The binder covers a mostly helical surface of a group 1 glycosyl transferase from Capnocytophaga, where aromatic and aliphatic side chains lie among lysines and asparagines.

Target sequence: MKIAFIIPSLINEGPVIVAKDIIEGLINKVALIDVYYFDVREDPLFFPCNTYRISFFEKIDFNKYDVVHTHMLRPDLYIWYHRKKTDKCKFVSTIHQFMYKTLKNTYNSFIAFIFEKVWINALKKQDEIIFLTHIMECAYKNRIKKASNIIYNGRTFSEEKINAPVEEHSQLLAIKKQFKIIGIHCMVSKIKGIHQTILALKHLPDYFFIIVGDGIELENLKSLAKRENVYDRCWFLGYKKNAISYLKYFDVYAATSYSEGFSLSLIEAGQCKLPTVCSNIAIFKEQYNQEEVVFYELDNISSLAKAIAKAYDNRQQYAENIYKRAVTNYSIENMSNQYLKLYCKN

Starting minibinder: MSDEEFEKRFREKMNMSPEEFEQLKKNIFKIIKAAEDNDDDDDENEEEVDKYYKKVLGYGLLFAIVTKKPDIPDIDALSDSMFKKVLKFFS

Co-folded model of the target and the binder:
């Protein structure tokens, strides 16, 4: 079997990481995997296969492959633009996020409306659609009339990467002597809702908040922390290539998103045995249950502060439960085997 | 970016009045409605529907230039004639 993946770039971010993990699980089970991408980014992910940069208007030879698998808007538009009825390979698209909500947070309501309409139309050129959750499939079932399946994200489990030394070790230990540490690692954007944790610090004077990541919202979050007089209890660490190695310093992981596909960061929080607080969005309730994480009411700062304290006070049990779920149900092998079965399905 | 901030920035860059911007939005909605009215289970209309959505994509790309977001399609591949066609359609 020969497979082409089409992705926006090789950046170390969500959907691209999922594509890389699928490829790593498949590379020794198939004859060929090629990756095509549009944008050059700094510090790209390593892929165990050939990668080729293309222009959007440059058509690749689809007939070389048995399967073409796209991830995100531009790759789905690429197939819609270039696919001819004579192209006989199987076209598969994975939908990583709620389209409108994500586009609205990136752009605005008007651009999001336009791009969602175009995106949904473009998906008619796919033979099969993969959703990351049942909630997401239900949301699009009446608008996308293609065969669909649900495949949860999985991650490689690596104690070596988790336990790897970090540059800021001594400083992090000094913080842990004085404070309980709330942490998150993600691309820093509005949809992650990080401002809620900053606001919650006013109710949690014995906590310190550490953010590992970079993104367009970072300066707004720093400004908020200053206005709320909690900046001295926040550390914005910026982009880290091996961000998972910082999680061992956290006492509580806080996932405050307004929307997600299937959170890789929550799989990693589980792999690191972190007591975890999640916003009460339907996606997080599908990924973990109330014995594995503590849910809080989205946009309710008092609810968030109480949830953080509860996760800490019961940290032994939450750590054990989230770990079991992450390493048992959200493995790379489980994910990649489901994709292989899908690719072979007639 | 808020919808109000986007509208103001786009109108200023395109030297466009509020009335011209409202007409642009109406034209885009008209194209989308035409696509949806023709997008039933009849395969013979698929190419016609795709033509409407190619126009809508062109407007989306023009709007995205104003925001300078890095996750849009490769803008450097757009021809000057496509850009002029979009502007002429709304003038």
């Amino acid at each position: 079997m020969k497979i082409a993946f089409i992705i926006p770039s090789l950046i170390n971010e969500g959907p691209v990481i999922v594509a890389k993990d699928i490829i790593e699980g498949l590379i020794n089970k198939v004859a060929l995997i090629d990756v095509y991408y549009f944008d050059v980014r700094e510090d790209p992910l390593f892929f165990p296969c050939n990668t080729y940069r293309i222009s959007f208007f440059e058509k690749i030879d689809f007939n070389k492959y048995d399967v073409v698998h796209t991830h995100m808007l531009r790759p789905d538009l690429y197939i819609w633009y270039h696919r001819k009825k004579t192209d006989k390979c199987k076209f598969v698209s994975t939908i990583h996020q709620f389209m409108y909500k994500t586009l609205k947070n990136t752009y605005n309501s008007f651009i999001a409306f336009i791009f969602e309409k175009v995106w949904i139309n473009a998906l008619k050129k796919q033979d099969e659609i993969i959703f990351l959750t049942h909630i997401m499939e239900c949301a699009y079932k009446n608008r996308i009339k293609k065969a669909s399946n649900i495949i949860y994200n999985g991650r490689t489990f690596s104690e070596e990467k988790i336990n790897a030394p970090v540059e800021e070790h001594s400083q992090l230990l000094a913080i842990k002597k004085q404070f309980k540490i709330i942490g998150i690692h993600c691309m820093v954007s509005k949809i992650k809702g990080i401002h809620q944790t900053i606001l919650a610090l006013k109710h949690l004077p014995d906590y310190f908040f550490i953010i590992v990541g970079d993104g367009i919202e970072l300066e707004n979050l720093k400004s908020l922390a200053k206005r709320e007089n909690v900046y001295d209890r926040c550390w914005f660490l910026g982009y880290k290539k091996n961000a998972i190695s910082y999680l061992k310093y956290f006492d509580v992981y806080a996932a405050t998103s307004y929307s997600e596909g299937f959170s890789l960061s929550l799989i990693e929080a589980g792999q690191c045995k972190l007591p975890t607080v999640c916003s009460n969005i339907a996606i997080f309730k599908e990924q973990y249950n109330q014995e594995e994480v503590v849910f809080y009411e989205l946009d309710n700062i008092s609810s968030l502060a109480k949830a953080i304290a509860k996760a800490y006070d019961n940290r032994q049990q939450y750590a054990e439960n989230i770990y079991k779920r992450a390493v048992t149900n959200y493995s790379i092998e489980n994910m990649s085997n489901q994709y292989l079965k899908l690719y072979c399905k007639n | 970016m808020s919808d109000e901030e986007f509208e103001k920035r786009f109108r200023e860059k395109m030297n466009m009045s509020p009335e011209e911007f409202e007409q642009l939005k109406k034209n885009i909605f008209k194209i989308i409605k035409a696509a949806e009215d023709n997008d039933d289970d009849d395969d013979e209309n698929e190419e016609e529907v795709d033509k409407y959505y190619k126009k809508v994509l062109g407007y989306g790309l023009l709007f995205a230039i104003v925001t300078k977001k890095p996750d849009i399609p490769d803008i450097d591949a757009l021809s000057d004639s496509m850009f002029k066609k979009v502007l002429k359609f709304f003038s």

All structures and outcomes here are computational predictions, not measurements.

At the start, the binder's first two helices gather around target Phe110, while its third reaches from target Trp80 past Val118 to Ile111. Each variant is built on and compared with the best design so far, called the reference.

## Variant 1: Asp50→Tyr, Ile72→Asn

Binder Asp50 hydrogen-bonds to target Trp80 and forms salt bridges with Lys124 and Lys125; binder Ile72 rests on target Tyr107. The variant is predicted to bind about as tightly as the reference, which stays. Tyr50 keeps only the packing against Trp80, and Asn72 grazes target Thr106. The aspartate's polar bonds seem dispensable, perhaps because water competes for them.

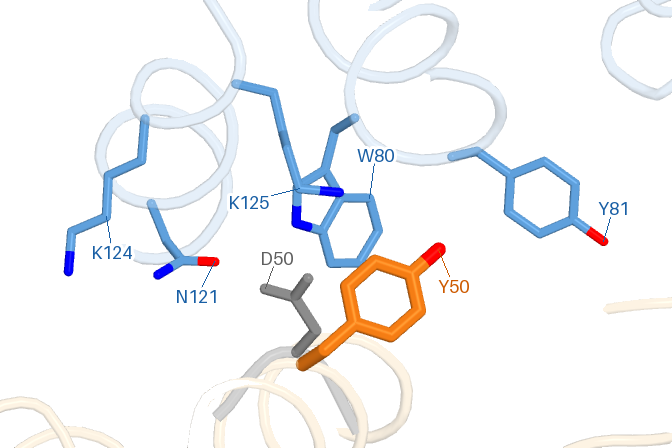
Asp50→Tyr near target Trp80, Lys124 and Lys125, with the old side chain gray, the new one orange and target residues blue. These views use one predicted model apiece and draw its polar contacts as dashes; some don't hold up in repeat predictions, and the text doesn't count them.

## Variant 2: Lys68→Tyr, Pro70→Asp

Neither Lys68, in the binder's third helix, nor Pro70, in the following loop, steadily touches the target. With these swaps, the binder ends up with better predicted binding and becomes the reference. Tyr68 lies against target Tyr107 and Ile111, hydrogen-bonding to Asn108 and the backbone of Tyr107. Binder Leu78 also meets target Arg74. Since Asp70 makes no lasting contact, the tyrosine's combination of ring and hydroxyl is the likelier cause, though it is not tested alone.

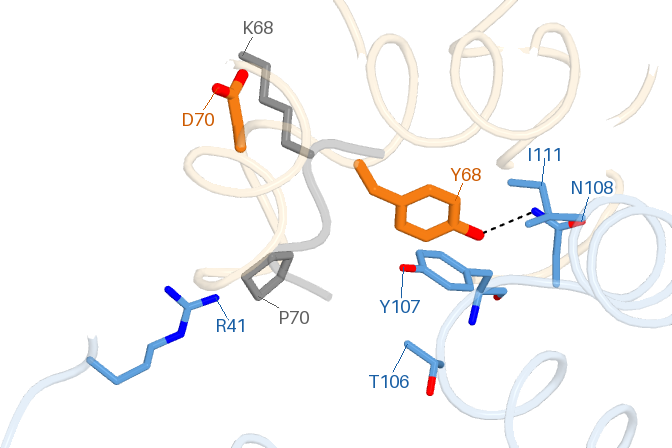
Lys68→Tyr and Pro70→Asp with target Tyr107, Asn108 and Ile111.

## Variant 3: Asp43→Glu, Phe63→Leu, Ala64→Glu

Along the binder's third helix, Asp43 brushes target Lys85, Phe63 covers target Phe110, Ile111 and Ile114, and Ala64 meets target Phe115. The trio is likely an improvement in computed binding and is carried forward. Leu63 keeps Phe110 and Ile111, while binder Ile28 settles against Phe110 and Ile114. Glu64 retains Phe115 and hydrogen-bonds to target Tyr107; Glu43 has no stable partner. The smaller leucine may let the helices fit more closely, but the credit cannot be divided.

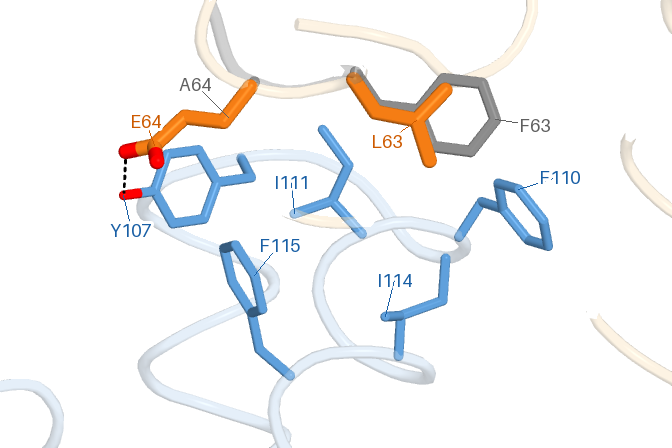
Phe63→Leu and Ala64→Glu with target Tyr107, Phe110, Ile111, Ile114 and Phe115.

## Variant 4: Leu57→Glu, Leu63→Tyr

Binder Leu57 sits on target Val118, and Leu63 on target Phe110 and Ile111. In the presence of these swaps, predicted binding appears greatly diminished, and the reference stands. The variant cannot be placed reliably, so its contacts are unknown. A charge beside valine, crowding by the tyrosine, or both could be responsible.

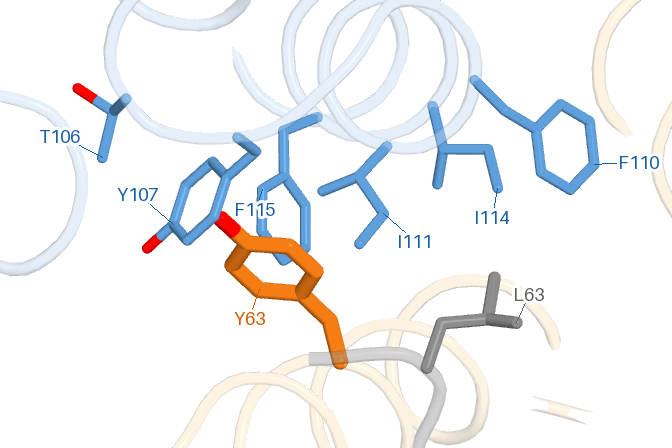
Leu63→Tyr, laid onto the reference pose, near target Phe110, Ile111 and Ile114.

## Variant 5: Ile65→Lys, Ala77→Glu

Binder Ile65 and Ala77 make no sustained contact with the target. The double swap leaves predicted affinity about the same and is not kept. Neither new side chain engages the target, which probably explains why the charges are tolerated.

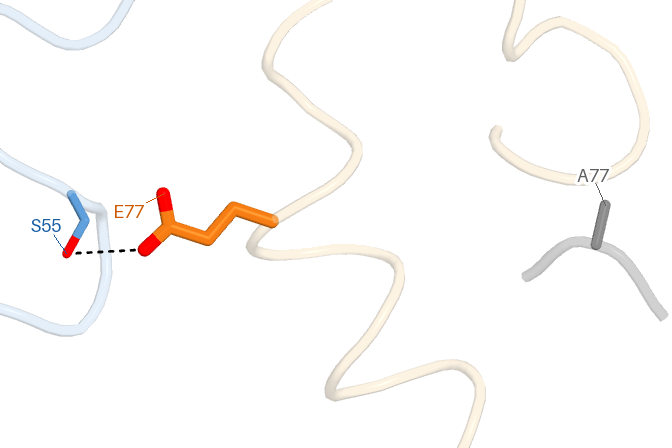
Ala77→Glu near target Ser55, with the reference binder laid onto the variant's pose.

## Variant 6: Phe29→Arg, Asp74→Asn

Phe29, in the binder's second helix, lies against target Phe110 and Phe113, while loop residue Asp74 has no steady partner. Scoring suggests essentially unchanged binding in the model, so the reference stays. Arg29 touches both rings, and Asn74 remains free. Arginine's long chain and flat guanidinium group can plausibly stand in for an aromatic face.

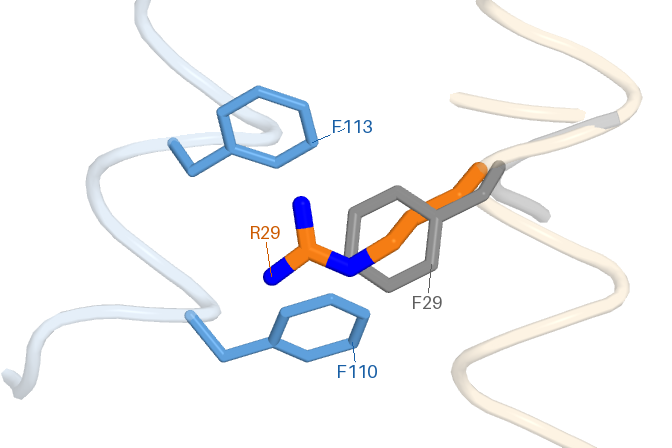
Phe29→Arg beside target Phe110 and Phe113.

## Variant 7: Ile72→Glu, Pro73→Leu

In the current reference, neither of these binder loop residues holds on to the target. The complex is computed to be about as tight as before, and the swaps are set aside. Both replacements stay out of the interface, consistent with the outcome, although binder Leu57 picks up target Leu77.

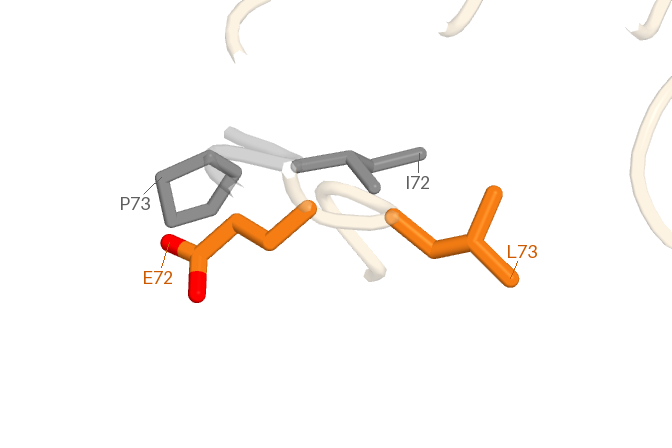
Ile72→Glu and Pro73→Leu, with no target residue close enough to draw.

## Variant 8: Met1→Tyr, Leu63→Asn

Binder Met1 shares a backbone hydrogen bond with target Tyr107, and Leu63 contacts target Phe110 and Ile111. With this pair, the binder ends up with far worse predicted binding, and the reference holds. Tyr1 only skims Tyr107 and Asn108, Asn63 keeps just Ile111, and binder Tyr68 loses its bond to the Tyr107 backbone. A polar amide probably suits this hydrophobic patch poorly, though the lost hydrogen bonds may matter too.

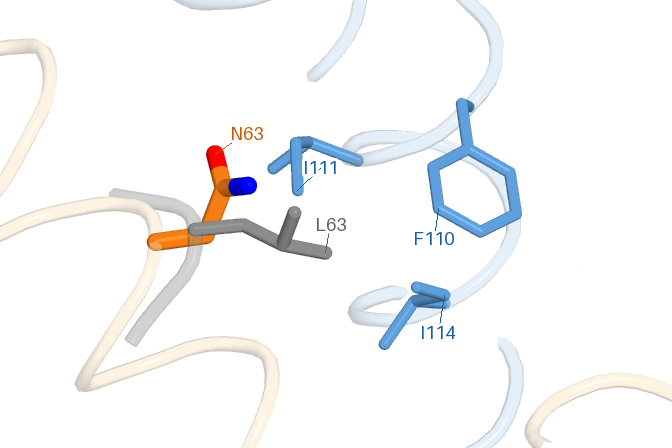
Leu63→Asn with target Phe110, Ile111 and Ile114.

## Variant 9: Phe29→Gly, Glu64→Pro, Lys85→Ile

Binder Phe29 meets target Phe110 and Phe113, Glu64 meets target Tyr107 and Phe115, and Lys85, in the fourth helix, meets target Phe57. The combination is likely a setback for modelled binding and is dropped. Gly29 loses both rings, Pro64 touches target Ile111 instead of its former partners, and Ile85 reaches target Phe56 and Phe57. The binder shifts, gaining contacts elsewhere, but its Tyr68 parts from target Asn108 and Ile111. Glycine and proline both tend to destabilize helices, which may contribute.

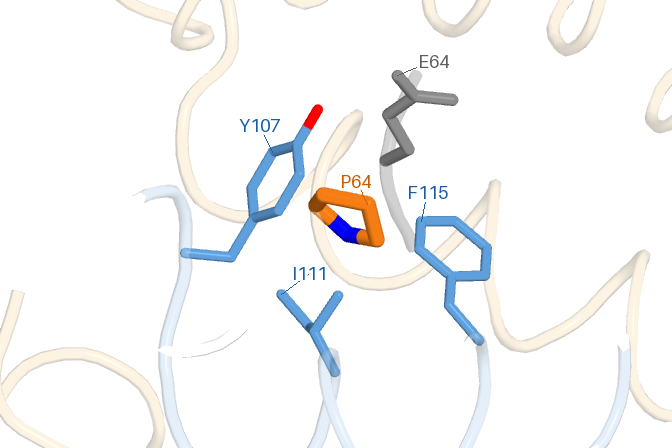
Glu64→Pro with target Tyr107, Ile111 and Phe115.

## Variant 10: Leu61→Trp, Lys85→Leu

Binder Leu61 grazes target Phe115, and Lys85 leans on target Phe57. With both swaps present, predicted binding appears unaffected, and the reference remains. Trp61 spreads over target Phe56, Phe57 and Phe115, while Leu85 disengages. Gain and loss may cancel, or this aromatic patch may contribute little.

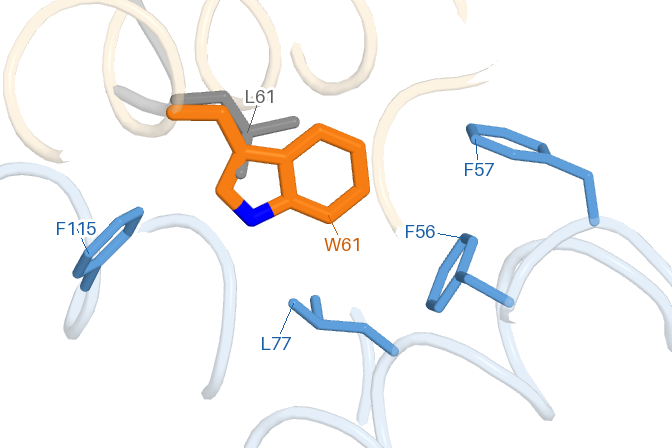
Leu61→Trp with target Phe56, Phe57, Leu77 and Phe115.

## Variant 11: Lys54→Met, Phe89→Ile

Binder Lys54 lies along target Trp80, and Phe89 touches target Phe57 and Tyr81. The swaps spare predicted affinity without improving it and are not adopted. Met54 contacts Trp80 and Tyr81, whereas Ile89 loses its hold. Either methionine compensates, or the fourth helix's contacts matter little.

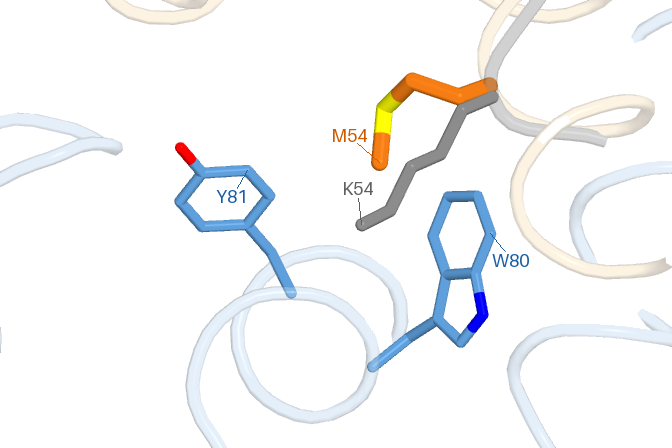
Lys54→Met beside target Trp80 and Tyr81.

## Variant 12: Tyr53→Phe, Leu63→Gly

Binder Tyr53 nestles among target Trp80, Lys117, Val118 and Asn121; Leu63 covers target Phe110 and Ile111. Scoring predicts much poorer binding, so the reference stays. Phe53 keeps the same neighbours, but Gly63 scarcely reaches Ile111, and binder Met1 and Tyr68 lose their bonds to the target Tyr107 backbone. Glycine is the stronger suspect, since it removes hydrophobic bulk and may loosen the helix.

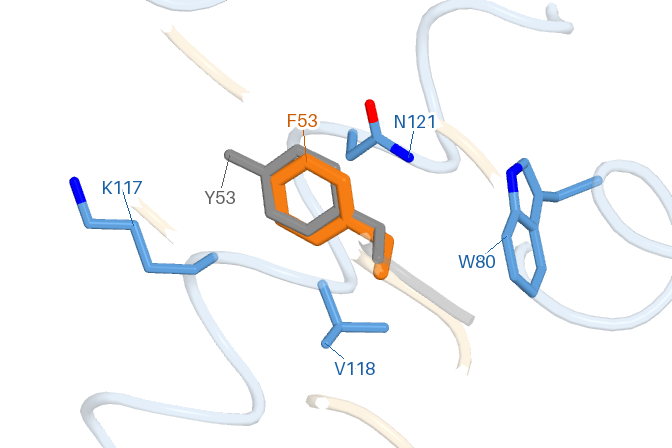
Tyr53→Phe among target Trp80, Lys117, Val118 and Asn121.

## Variant 13: Val49→Ile, Leu57→Lys, Glu64→Asn

Binder Val49 lightly touches target Asn121 and Lys124, Leu57 rests on target Val118, and Glu64 engages target Tyr107 and Phe115. This variant is expected to bind far less tightly than the reference and is discarded. No dependable structure of the complex emerges. As in variant 4, a charge replaces Leu57, hinting that Val118 needs a nonpolar partner, although neither variant isolates that change.

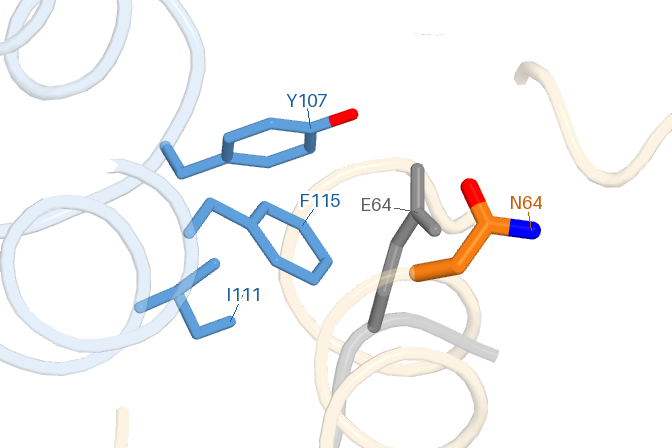
Glu64→Asn, laid onto the reference pose, with target Tyr107, Ile111 and Phe115.

## Variant 14: Phe29→Trp, Val56→Met, Tyr68→Leu

Binder Phe29 contacts target Phe110 and Phe113, Val56 contacts target Val118, and Tyr68 spans target Tyr107, Asn108 and Ile111. As for this set, the binder ends up binding far worse in the model, and the reference is retained. Trp29 keeps only Phe113, and Met56 adds target Lys117. Leu68 still touches Tyr107 but makes none of the tyrosine's hydrogen bonds, and binder Met1 loses its backbone bond. Removing Tyr68 plausibly loosens this end of the interface, though the two bulkier replacements may share the blame.

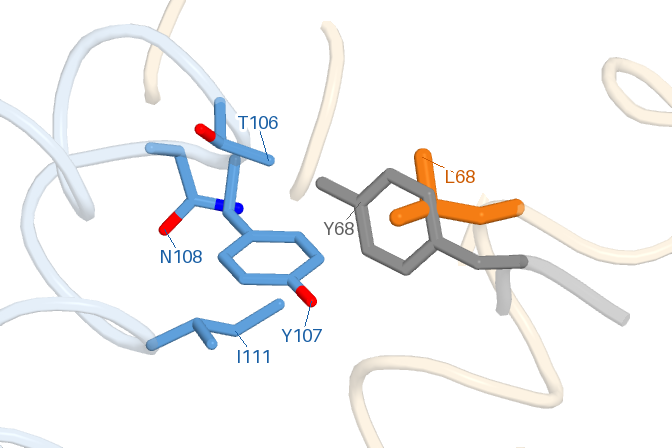
Tyr68→Leu with target Thr106, Tyr107, Asn108 and Ile111.

## Variant 15: Phe29→Arg, Tyr53→Glu

Binder Phe29 faces target Phe110 and Phe113, while Tyr53 sits among target Trp80, Lys117, Val118 and Asn121. The pair is likely a large setback for computed binding and is not kept. The binder's placement is too uncertain to assign contacts. Because Arg29 is tolerated in variant 6, suspicion falls on Glu53, whose carboxylate would poorly replace a ring against tryptophan and valine.

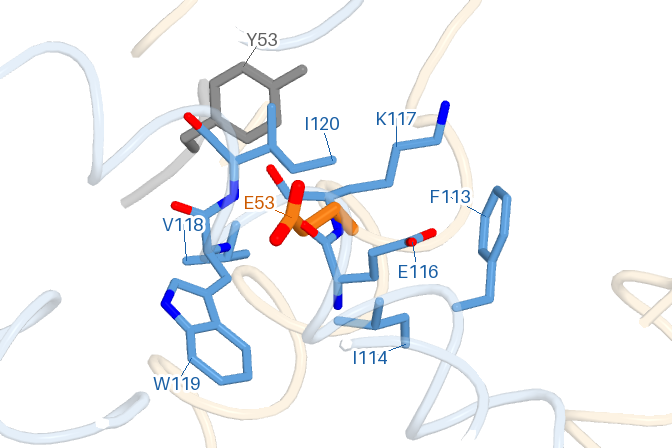
Tyr53→Glu, laid onto the reference pose, near target Ile114, Lys117 and Val118.

## Variant 16: Tyr52→Leu, Glu64→Ala, Asp80→Glu

Binder Tyr52 and Asp80 lack steady target contacts; Glu64 hydrogen-bonds to target Tyr107 and touches Phe115. In the presence of these swaps, predicted binding appears unaffected, leaving the reference in place. Ala64 meets target Ile111 and Phe115, while Leu52 and Glu80 stay unengaged. Restoring alanine without evident cost suggests that Glu64 is not essential to the gain in variant 3, though new salt bridges elsewhere could compensate.

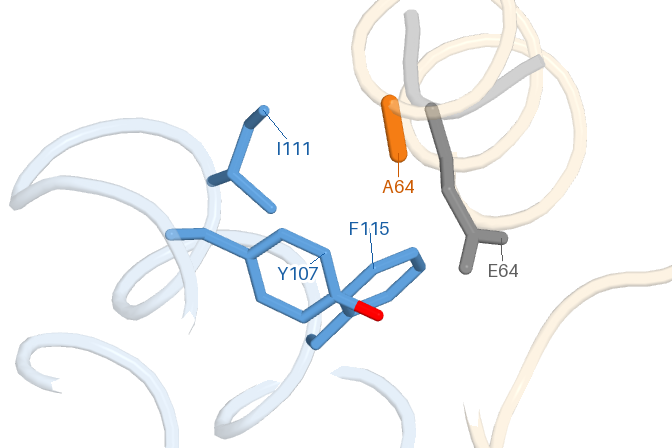
Glu64→Ala with target Tyr107, Ile111 and Phe115.

## What the surface favors

The best design by prediction is variant 3, which carries Asp43→Glu, Phe63→Leu, Ala64→Glu, Lys68→Tyr and Pro70→Asp.

Final sequence: MSDEEFEKRFREKMNMSPEEFEQLKKNIFKIIKAAEDNDDDDEENEEEVDKYYKKVLGYGLLLEIVTYKDDIPDIDALSDSMFKKVLKFFS

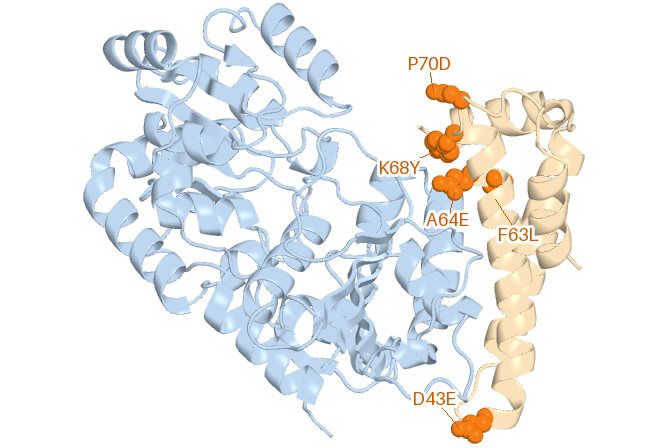
The final complex, with the target pale blue, the binder pale orange and side chains that differ from the start as orange spheres.

The predictions favor a binder anchored through its third helix, although swaps made in groups leave each position's role an inference. They favor tyrosine at binder position 68, for packing and hydrogen bonds around target Tyr107 and Asn108, and a medium-sized hydrophobic residue such as leucine at 63, against target Phe110 and Ile111. An aromatic ring at 53 and a nonpolar side chain at 57 suit the area around target Val118. The backbone bond from binder Met1 to target Tyr107 also seems worth preserving.

There is more latitude at binder positions 50, 54 and 61 and in the loop after the third helix; position 29 accepts arginine, and 64 accepts alanine. The predictions argue against charges at 53 or 57, against glycine, asparagine or tyrosine at 63, and against helix-breaking residues within the contacting helices.